The starting design is an 84-residue minibinder that rests two helices against a BON domain-containing protein from Apibacter.

Target sequence: MKQIKKILLAFVVMGTLSFSLTSCKNEPKDSDLVTKAKSVIPEGVTIDVKKGVATLSGEYNDDAAKQSTENAIKAIPGIKAVEDNASVKAALNDVEVSIDSVLKSKVNDILKGYSGVTADINNGVVTLNGVLNRNELPRLMQAINTLQPKKIEQKLSLK

Starting binder sequence: SEEERRELFEIYLEVFRGQGQQIVNELKKVKDKEEARRLARKRMESAKNNIESAFKEPEQRELRERMYRKIYKIFLPRIRRVLQ

Predicted complex (target, then binder):
Amino acid sequence: MKQIKKILLAFVVMGTLSFSLTSCKNEPKDSDLVTKAKSVIPEGVTIDVKKGVATLSGEYNDDAAKQSTENAIKAIPGIKAVEDNASVKAALNDVEVSIDSVLKSKVNDILKGYSGVTADINNGVVTLNGVLNRNELPRLMQAINTLQPKKIEQKLSLK
Amino acid sequence: SEEERRELFEIYLEVFRGQGQQIVNELKKVKDKEEARRLARKRMESAKNNIESAFKEPEQRELRERMYRKIYKIFLPRIRRVLQ
Repeated sequence: MKQIKKILLAFVVMGTLSFSLTSCKNEPKDSDLVTKAKSVIPEGVTIDVKKGVATLSGEYNDDAAKQSTENAIKAIPGIKAVEDNASVKAALNDVEVSIDSVLKSKVNDILKGYSGVTADINNGVVTLNGVLNRNELPRLMQAINTLQPKKIEQKLSLK
Repeated sequence: SEEERRELFEIYLEVFRGQGQQIVNELKKVKDKEEARRLARKRMESAKNNIESAFKEPEQRELRERMYRKIYKIFLPRIRRVLQ
């Protein structure tokens, strides 16, 4: 399996995954395994099954959902291993609140040089409001991008 | 106006070239290949989100796609080389 090519495709695509089954022919068919797996995966998580290896992607609501889902998938006859690449939202919420506070402080420091621009920060998203000379946009965006936000939402009036 | 649209496109091209170079530089600092691949996915998704935010209106779809292709053409080979 060409795992590197799948990783590169995931950069561009919305994170949708496909599935497959192993060479153990006394096992349930790929479609049966996927159907059973989809019945136990929570909303926000996707699954791919190849040669008995279940690959999970997306986001869980909390650690309990992650643990429960991994255990349920492992219990399906025919599943040999679980590779869980999905994130946990609830564990990230406390970290994201702390990260948002630091991000907001650093963004506000940057904005001291840009009168007329304000920012709102939520879940790693920096929303820029106000008025900016358009020639200043590359420098401002570059400064904010060094803080590695998830996204910079632009509601600026560019003059 | 068409002139204003062209000027805005060039300003955003400068923005996203800068972000692309930042991503390449960040990836060069990561020695663990799996960590580098995870960081690349995160940072490239942020860049994609920023392009979509810059050209979010339905009538801007062609500009958005053109920006994405220009940036992707420049930086995908560089990122692949770092992630080898």

On binder helix 1, I11, Y12 and V15 cover a nonpolar patch formed by the target's L137, P138 and M141, while E4 makes a salt bridge with target R134. On helix 2, S46, N49, N50 and S53 hydrogen-bond to the target's backbone between P149 and Q154. All structures and binding outcomes here are computed predictions, not laboratory measurements.

## Design 1: N49E

Q: Binder N49, on helix 2, hydrogen-bonds to the backbone of target K150 and lies against K151. Is the N49E variant predicted to out-bind the starting design?

A: No, it falls far short, and no reliable binding arrangement emerges. An acid might seem well suited to two lysines, but glutamate cannot donate a hydrogen bond as asparagine does, which may matter more here.

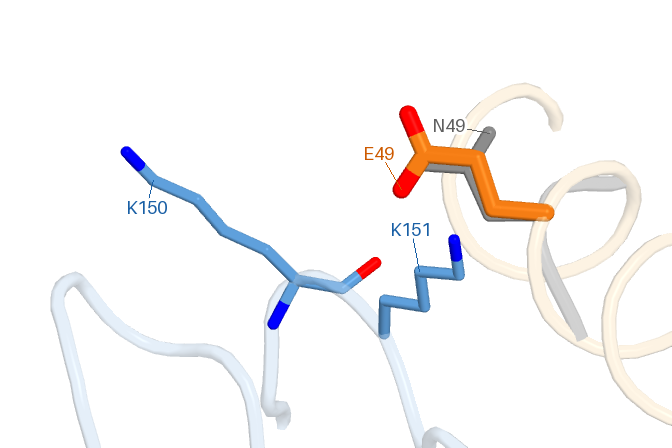
N49E laid onto the earlier pose, with the old side chain in gray, the new one in orange, and target K150 and K151 in blue. Here and below, any dashes link polar atoms that lie close in one sampled model; the text follows the consensus of the predictions, so the two can differ.

## Design 2: N50I

Q: Next door, binder N50 hydrogen-bonds to target N145 and the backbone of I152, and also rests on I152. If I introduce N50I, does predicted binding go down?

A: Yes, it drops sharply, and the binder's placement becomes uncertain. Isoleucine's side chain cannot hydrogen-bond, so it probably leaves the target strand without a polar partner.

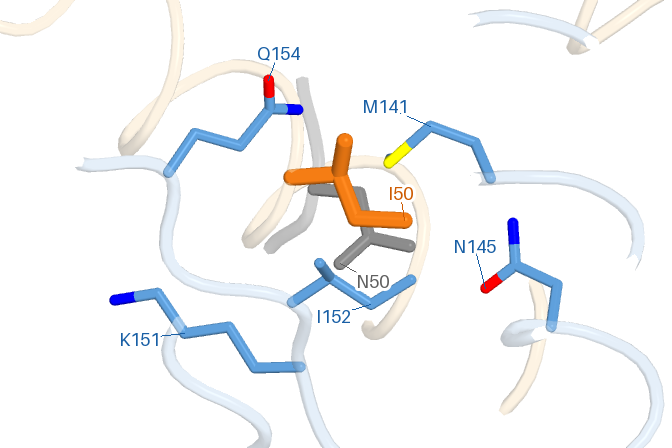
N50I laid onto the earlier pose, near target N145, K151 and I152.

## Design 3: V15A

Q: Binder V15, on helix 1, nestles among target L137, P138 and M141. Could V15A weaken the interaction?

A: Yes, it is predicted to weaken it greatly, leaving no trustworthy pose. Alanine is likely too small to cover this nonpolar patch.

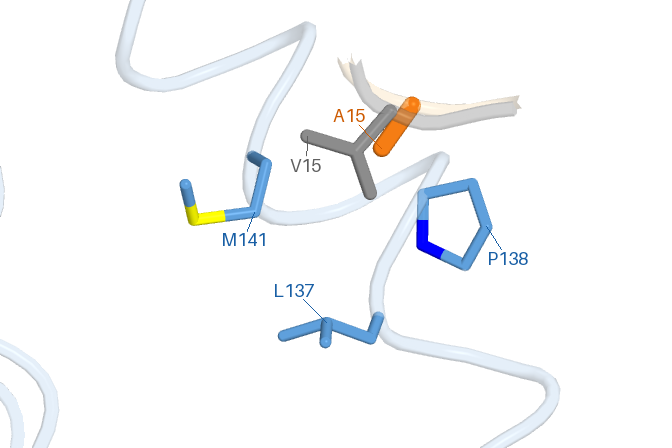
V15A laid onto the earlier pose, with target L137, P138 and M141.

## Design 4: Q19F

Q: One turn further along, binder Q19 leans on target N145. Can the Q19F variant out-bind the starting design?

A: Yes, the prediction is that it can, and it becomes the current lead. F19 contacts target M141, Q142, N145 and I152. Binder E14 and Q22 gain hydrogen bonds, while R43 and N50 lose theirs to target N145. The ring plausibly extends the nonpolar contact surface enough to outweigh those losses.

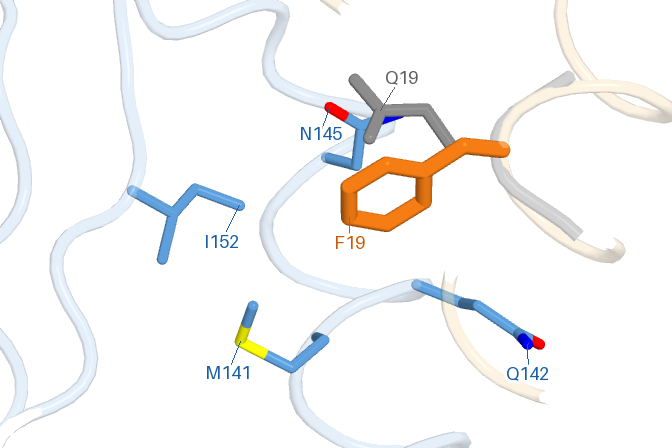
Q19F with target M141, Q142, N145 and I152.

## Design 5: S46N

Q: In the current lead, S46 on helix 2 hydrogen-bonds to the backbone of target K150. If I add S46N, does binding go down?

A: No, predicted binding goes up, and the change is kept alongside Q19F. N46 only grazes target P149 and K150, so its own contacts do not explain the gain. Adjustments elsewhere may contribute: binder N50 now meets target K151, and the backbone of binder V15 bonds to target Q142.

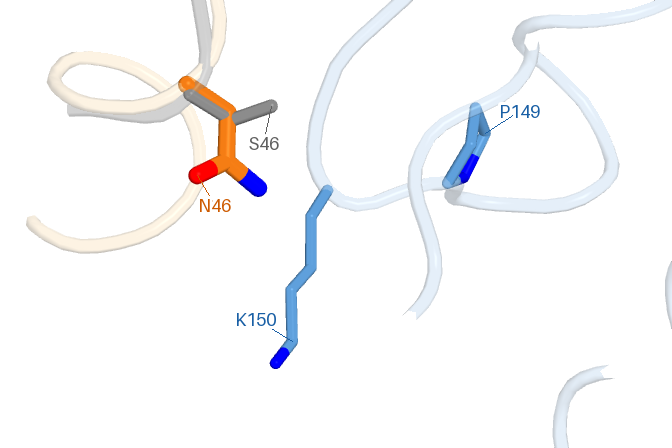
S46N with target P149 and K150.

## Design 6: E14I

Q: Binder E14, on helix 1, sits against target P138 and uses its own backbone to hydrogen-bond to target Q142. Could E14I weaken the interaction?

A: Yes, a large loss is expected, with no dependable pose. The contacts offer little explanation, since isoleucine could in principle keep both. Perhaps the negative charge helps near this lysine-rich target surface.

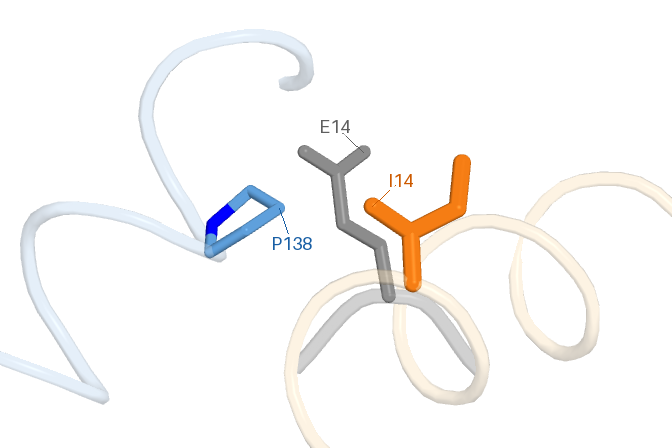
E14I laid onto the earlier pose, with target P138.

## Design 7: Q22L

Q: Binder Q22, on helix 1, hydrogen-bonds to target N145 and the backbone of Q142. Can the Q22L variant out-bind the current lead?

A: No, it is predicted to fall far short and cannot be placed with confidence. Leucine has similar bulk but no amide, suggesting that the hydrogen bonds are what count.

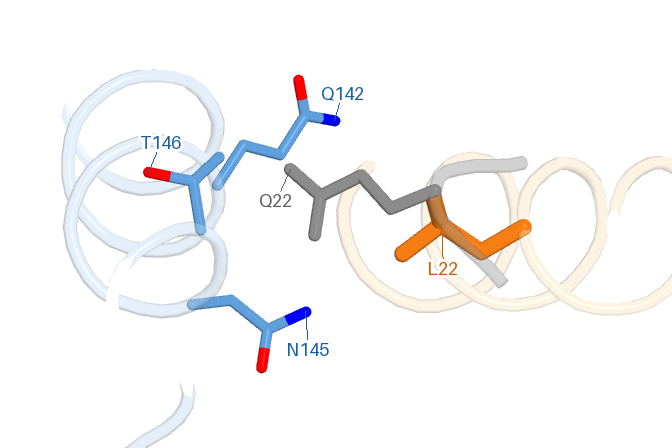
Q22L with target Q142, N145 and T146.

## Design 8: G18H

Q: Binder G18, on helix 1, only brushes target Q142. So if I introduce G18H, does binding go down?

A: Yes, computed binding drops steeply, and no convincing complex forms. Glycine may be useful for the room it leaves, whereas a histidine ring could crowd the target helix.

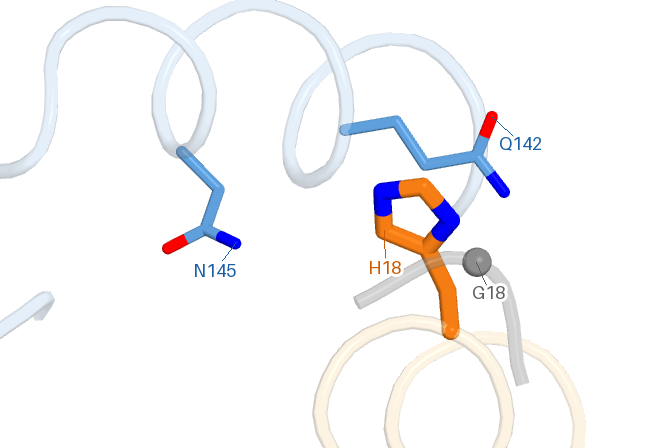
G18H with target Q142 and N145.

## Design 9: N50W

Q: Binder N50 now rests on target K151 and hydrogen-bonds to the backbone of I152. Could N50W weaken the interaction?

A: Yes, the modelled interaction is far weaker. W50 touches target N145, K151 and I152 but lacks the backbone bond, and binder F19 and R43 lose packing against target I152 and Q148, respectively. As with isoleucine, nonpolar bulk seems a poor substitute for that hydrogen bond.

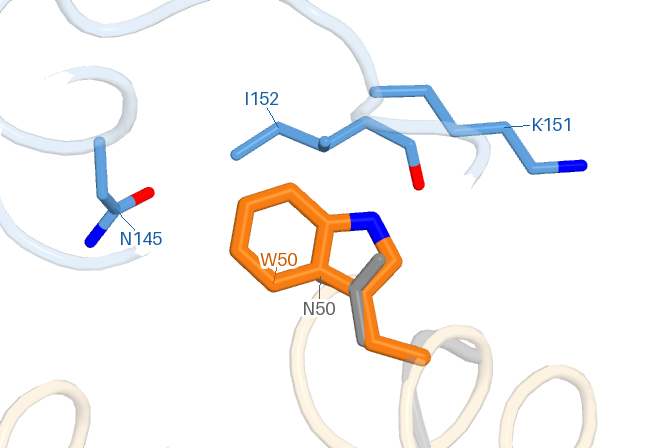
N50W, with the old binder laid onto the new pose, beside target N145, K151 and I152.

## Design 10: E14L

Q: Binder E14 still contacts target P138 and Q142, and leucine generally suits a helix better than isoleucine. Can the E14L variant out-bind the current lead?

A: No, it too falls far short in the prediction, with its position unresolved. The shared problem is therefore more likely the loss of a charged, polar side chain than isoleucine's shape.

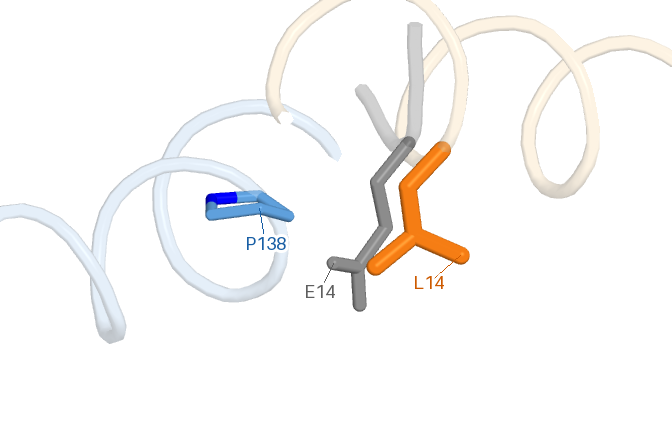
E14L laid onto the earlier pose, with target P138.

## Design 11: Q22E

Q: Binder Q22 bridges target Q142 and N145, and glutamate has nearly the same shape. If I introduce Q22E, does binding go down?

A: Yes, predicted binding drops a long way. The binder shifts, E22 scarcely reaches target Q142, and the backbones of binder E14 and V15 lose their bonds to that residue. Glutamate lacks the donor that a backbone carbonyl needs, which probably explains the loss.

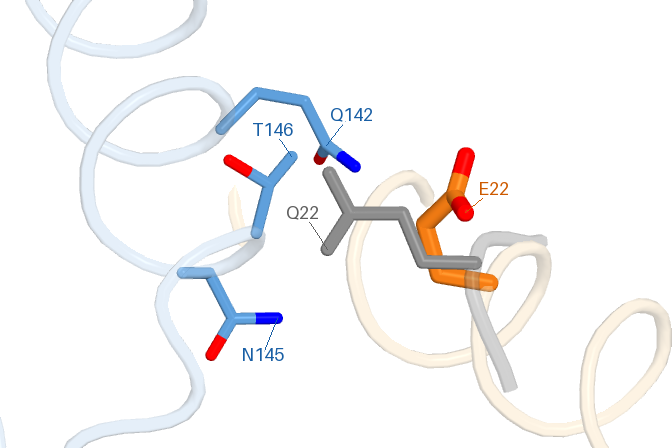
Q22E with target Q142, N145 and T146.

## Design 12: R43K

Q: Binder R43, on helix 2, lies against target Q148 and hydrogen-bonds to it. Could R43K weaken the interaction?

A: Yes, it is expected to weaken it. K43 makes only glancing contact with target Q148, although binder E26 picks up a bond there. The charge is unchanged, so arginine's reach and broad, flat tip appear to matter.

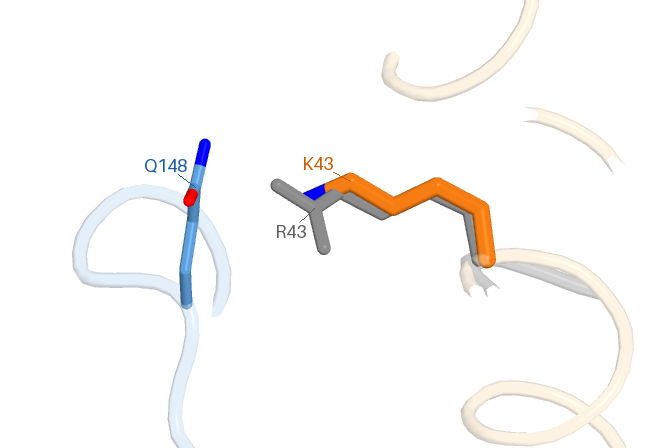
R43K with target Q148.

## Design 13: Y12Q

Q: Binder Y12, on helix 1, presses on target L137 and M141 and hydrogen-bonds to Q154. Can the Y12Q variant out-bind the current lead?

A: Yes, it is predicted to, and Y12Q is carried forward. Q12 gives up the ring's packing but keeps the bond to target Q154. Binder E4 regains its salt bridge to target R134, binder L8 settles against that arginine, and binder S53 bonds to target E153. The slimmer side chain may let the helices seat better.

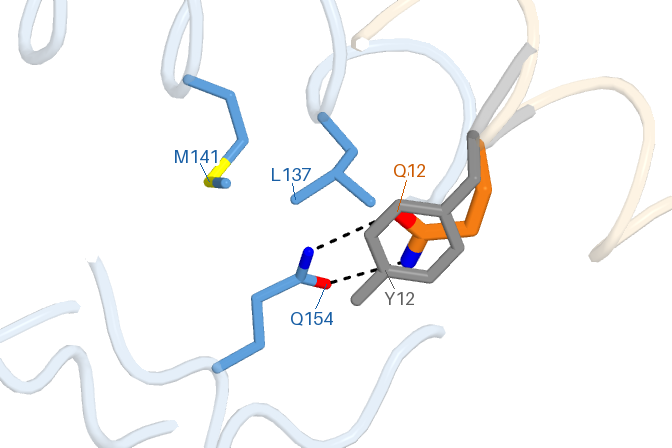
Y12Q with target L137, M141 and Q154.

## Design 14: Q22K

Q: Binder Q22 retains its bonds to target N145 and the Q142 backbone. If I introduce Q22K, does binding go down?

A: Yes, modelled binding drops heavily, without a credible pose. Lysine can donate hydrogen bonds but cannot accept them. Together with leucine and glutamate, it suggests that this site needs a neutral amide able to do both.

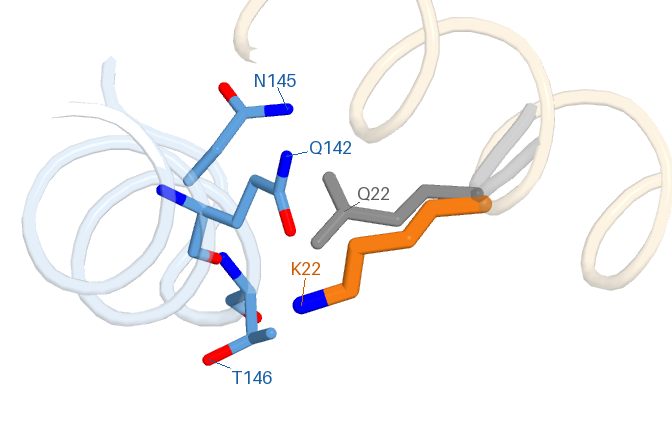
Q22K laid onto the earlier pose, with target Q142, N145 and T146.

## Design 15: S53A

Q: Binder S53, on helix 2, touches target K151 and hydrogen-bonds to E153. Could S53A weaken the interaction?

A: Unlikely; it is predicted to stay similar, and the current lead keeps its serine. A53 still touches target K151, so the hydroxyl's bond apparently adds little.

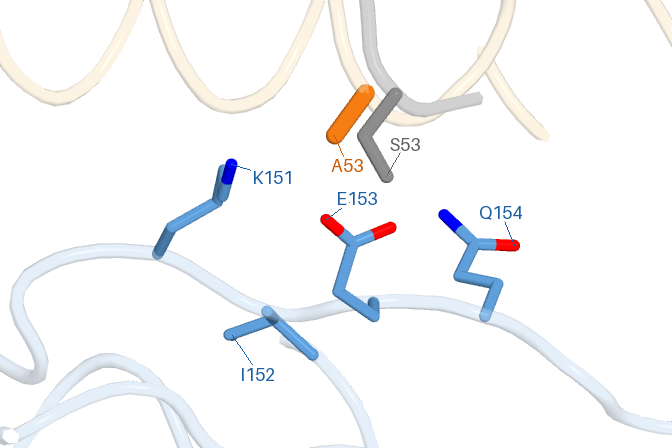
S53A with target K151, I152, E153 and Q154.

## What the target wants

The best design overall combines Y12Q, Q19F and S46N. It is predicted to bind far better than the start, with a confidently modelled interface.

Final binder sequence: SEEERRELFEIQLEVFRGFGQQIVNELKKVKDKEEARRLARKRMENAKNNIESAFKEPEQRELRERMYRKIYKIFLPRIRRVLQ

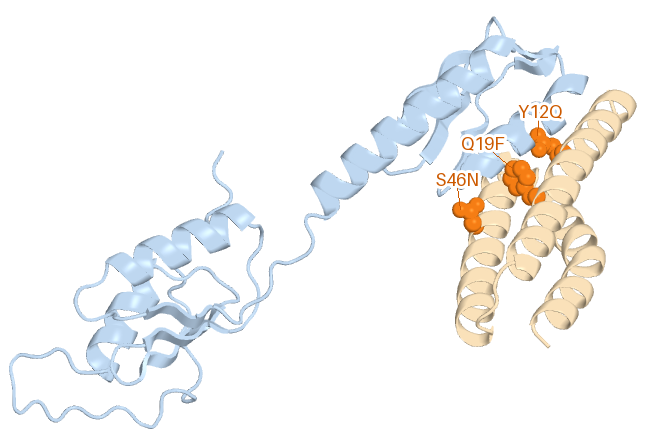
The whole final complex, with the target in pale blue, the binder in pale orange, and the Y12Q, Q19F and S46N side chains as orange spheres.

On binder helix 1, the predictions favor nonpolar cover over target L137, P138 and M141, supplied by I11, V15 and an aromatic ring at 19. Around that core, they favor glutamine at 12 and 22, glutamate at 14 and glycine at 18. Binder E4 and E7 pair with target R134, though neither is tested by a change.

On helix 2, they favor arginine at 43 for target Q148 and asparagines at 46, 49 and 50. In the final complex, binder N46 bonds to the backbone of target P149 and K150, and binder N50 to that of I152. Position 53 accepts serine or alanine.

The predictions argue against shrinking binder V15, putting bulk at 18, making 14 nonpolar, replacing R43 with lysine, or trading the amides at 22, 49 and 50 for side chains that cannot make the same hydrogen bonds.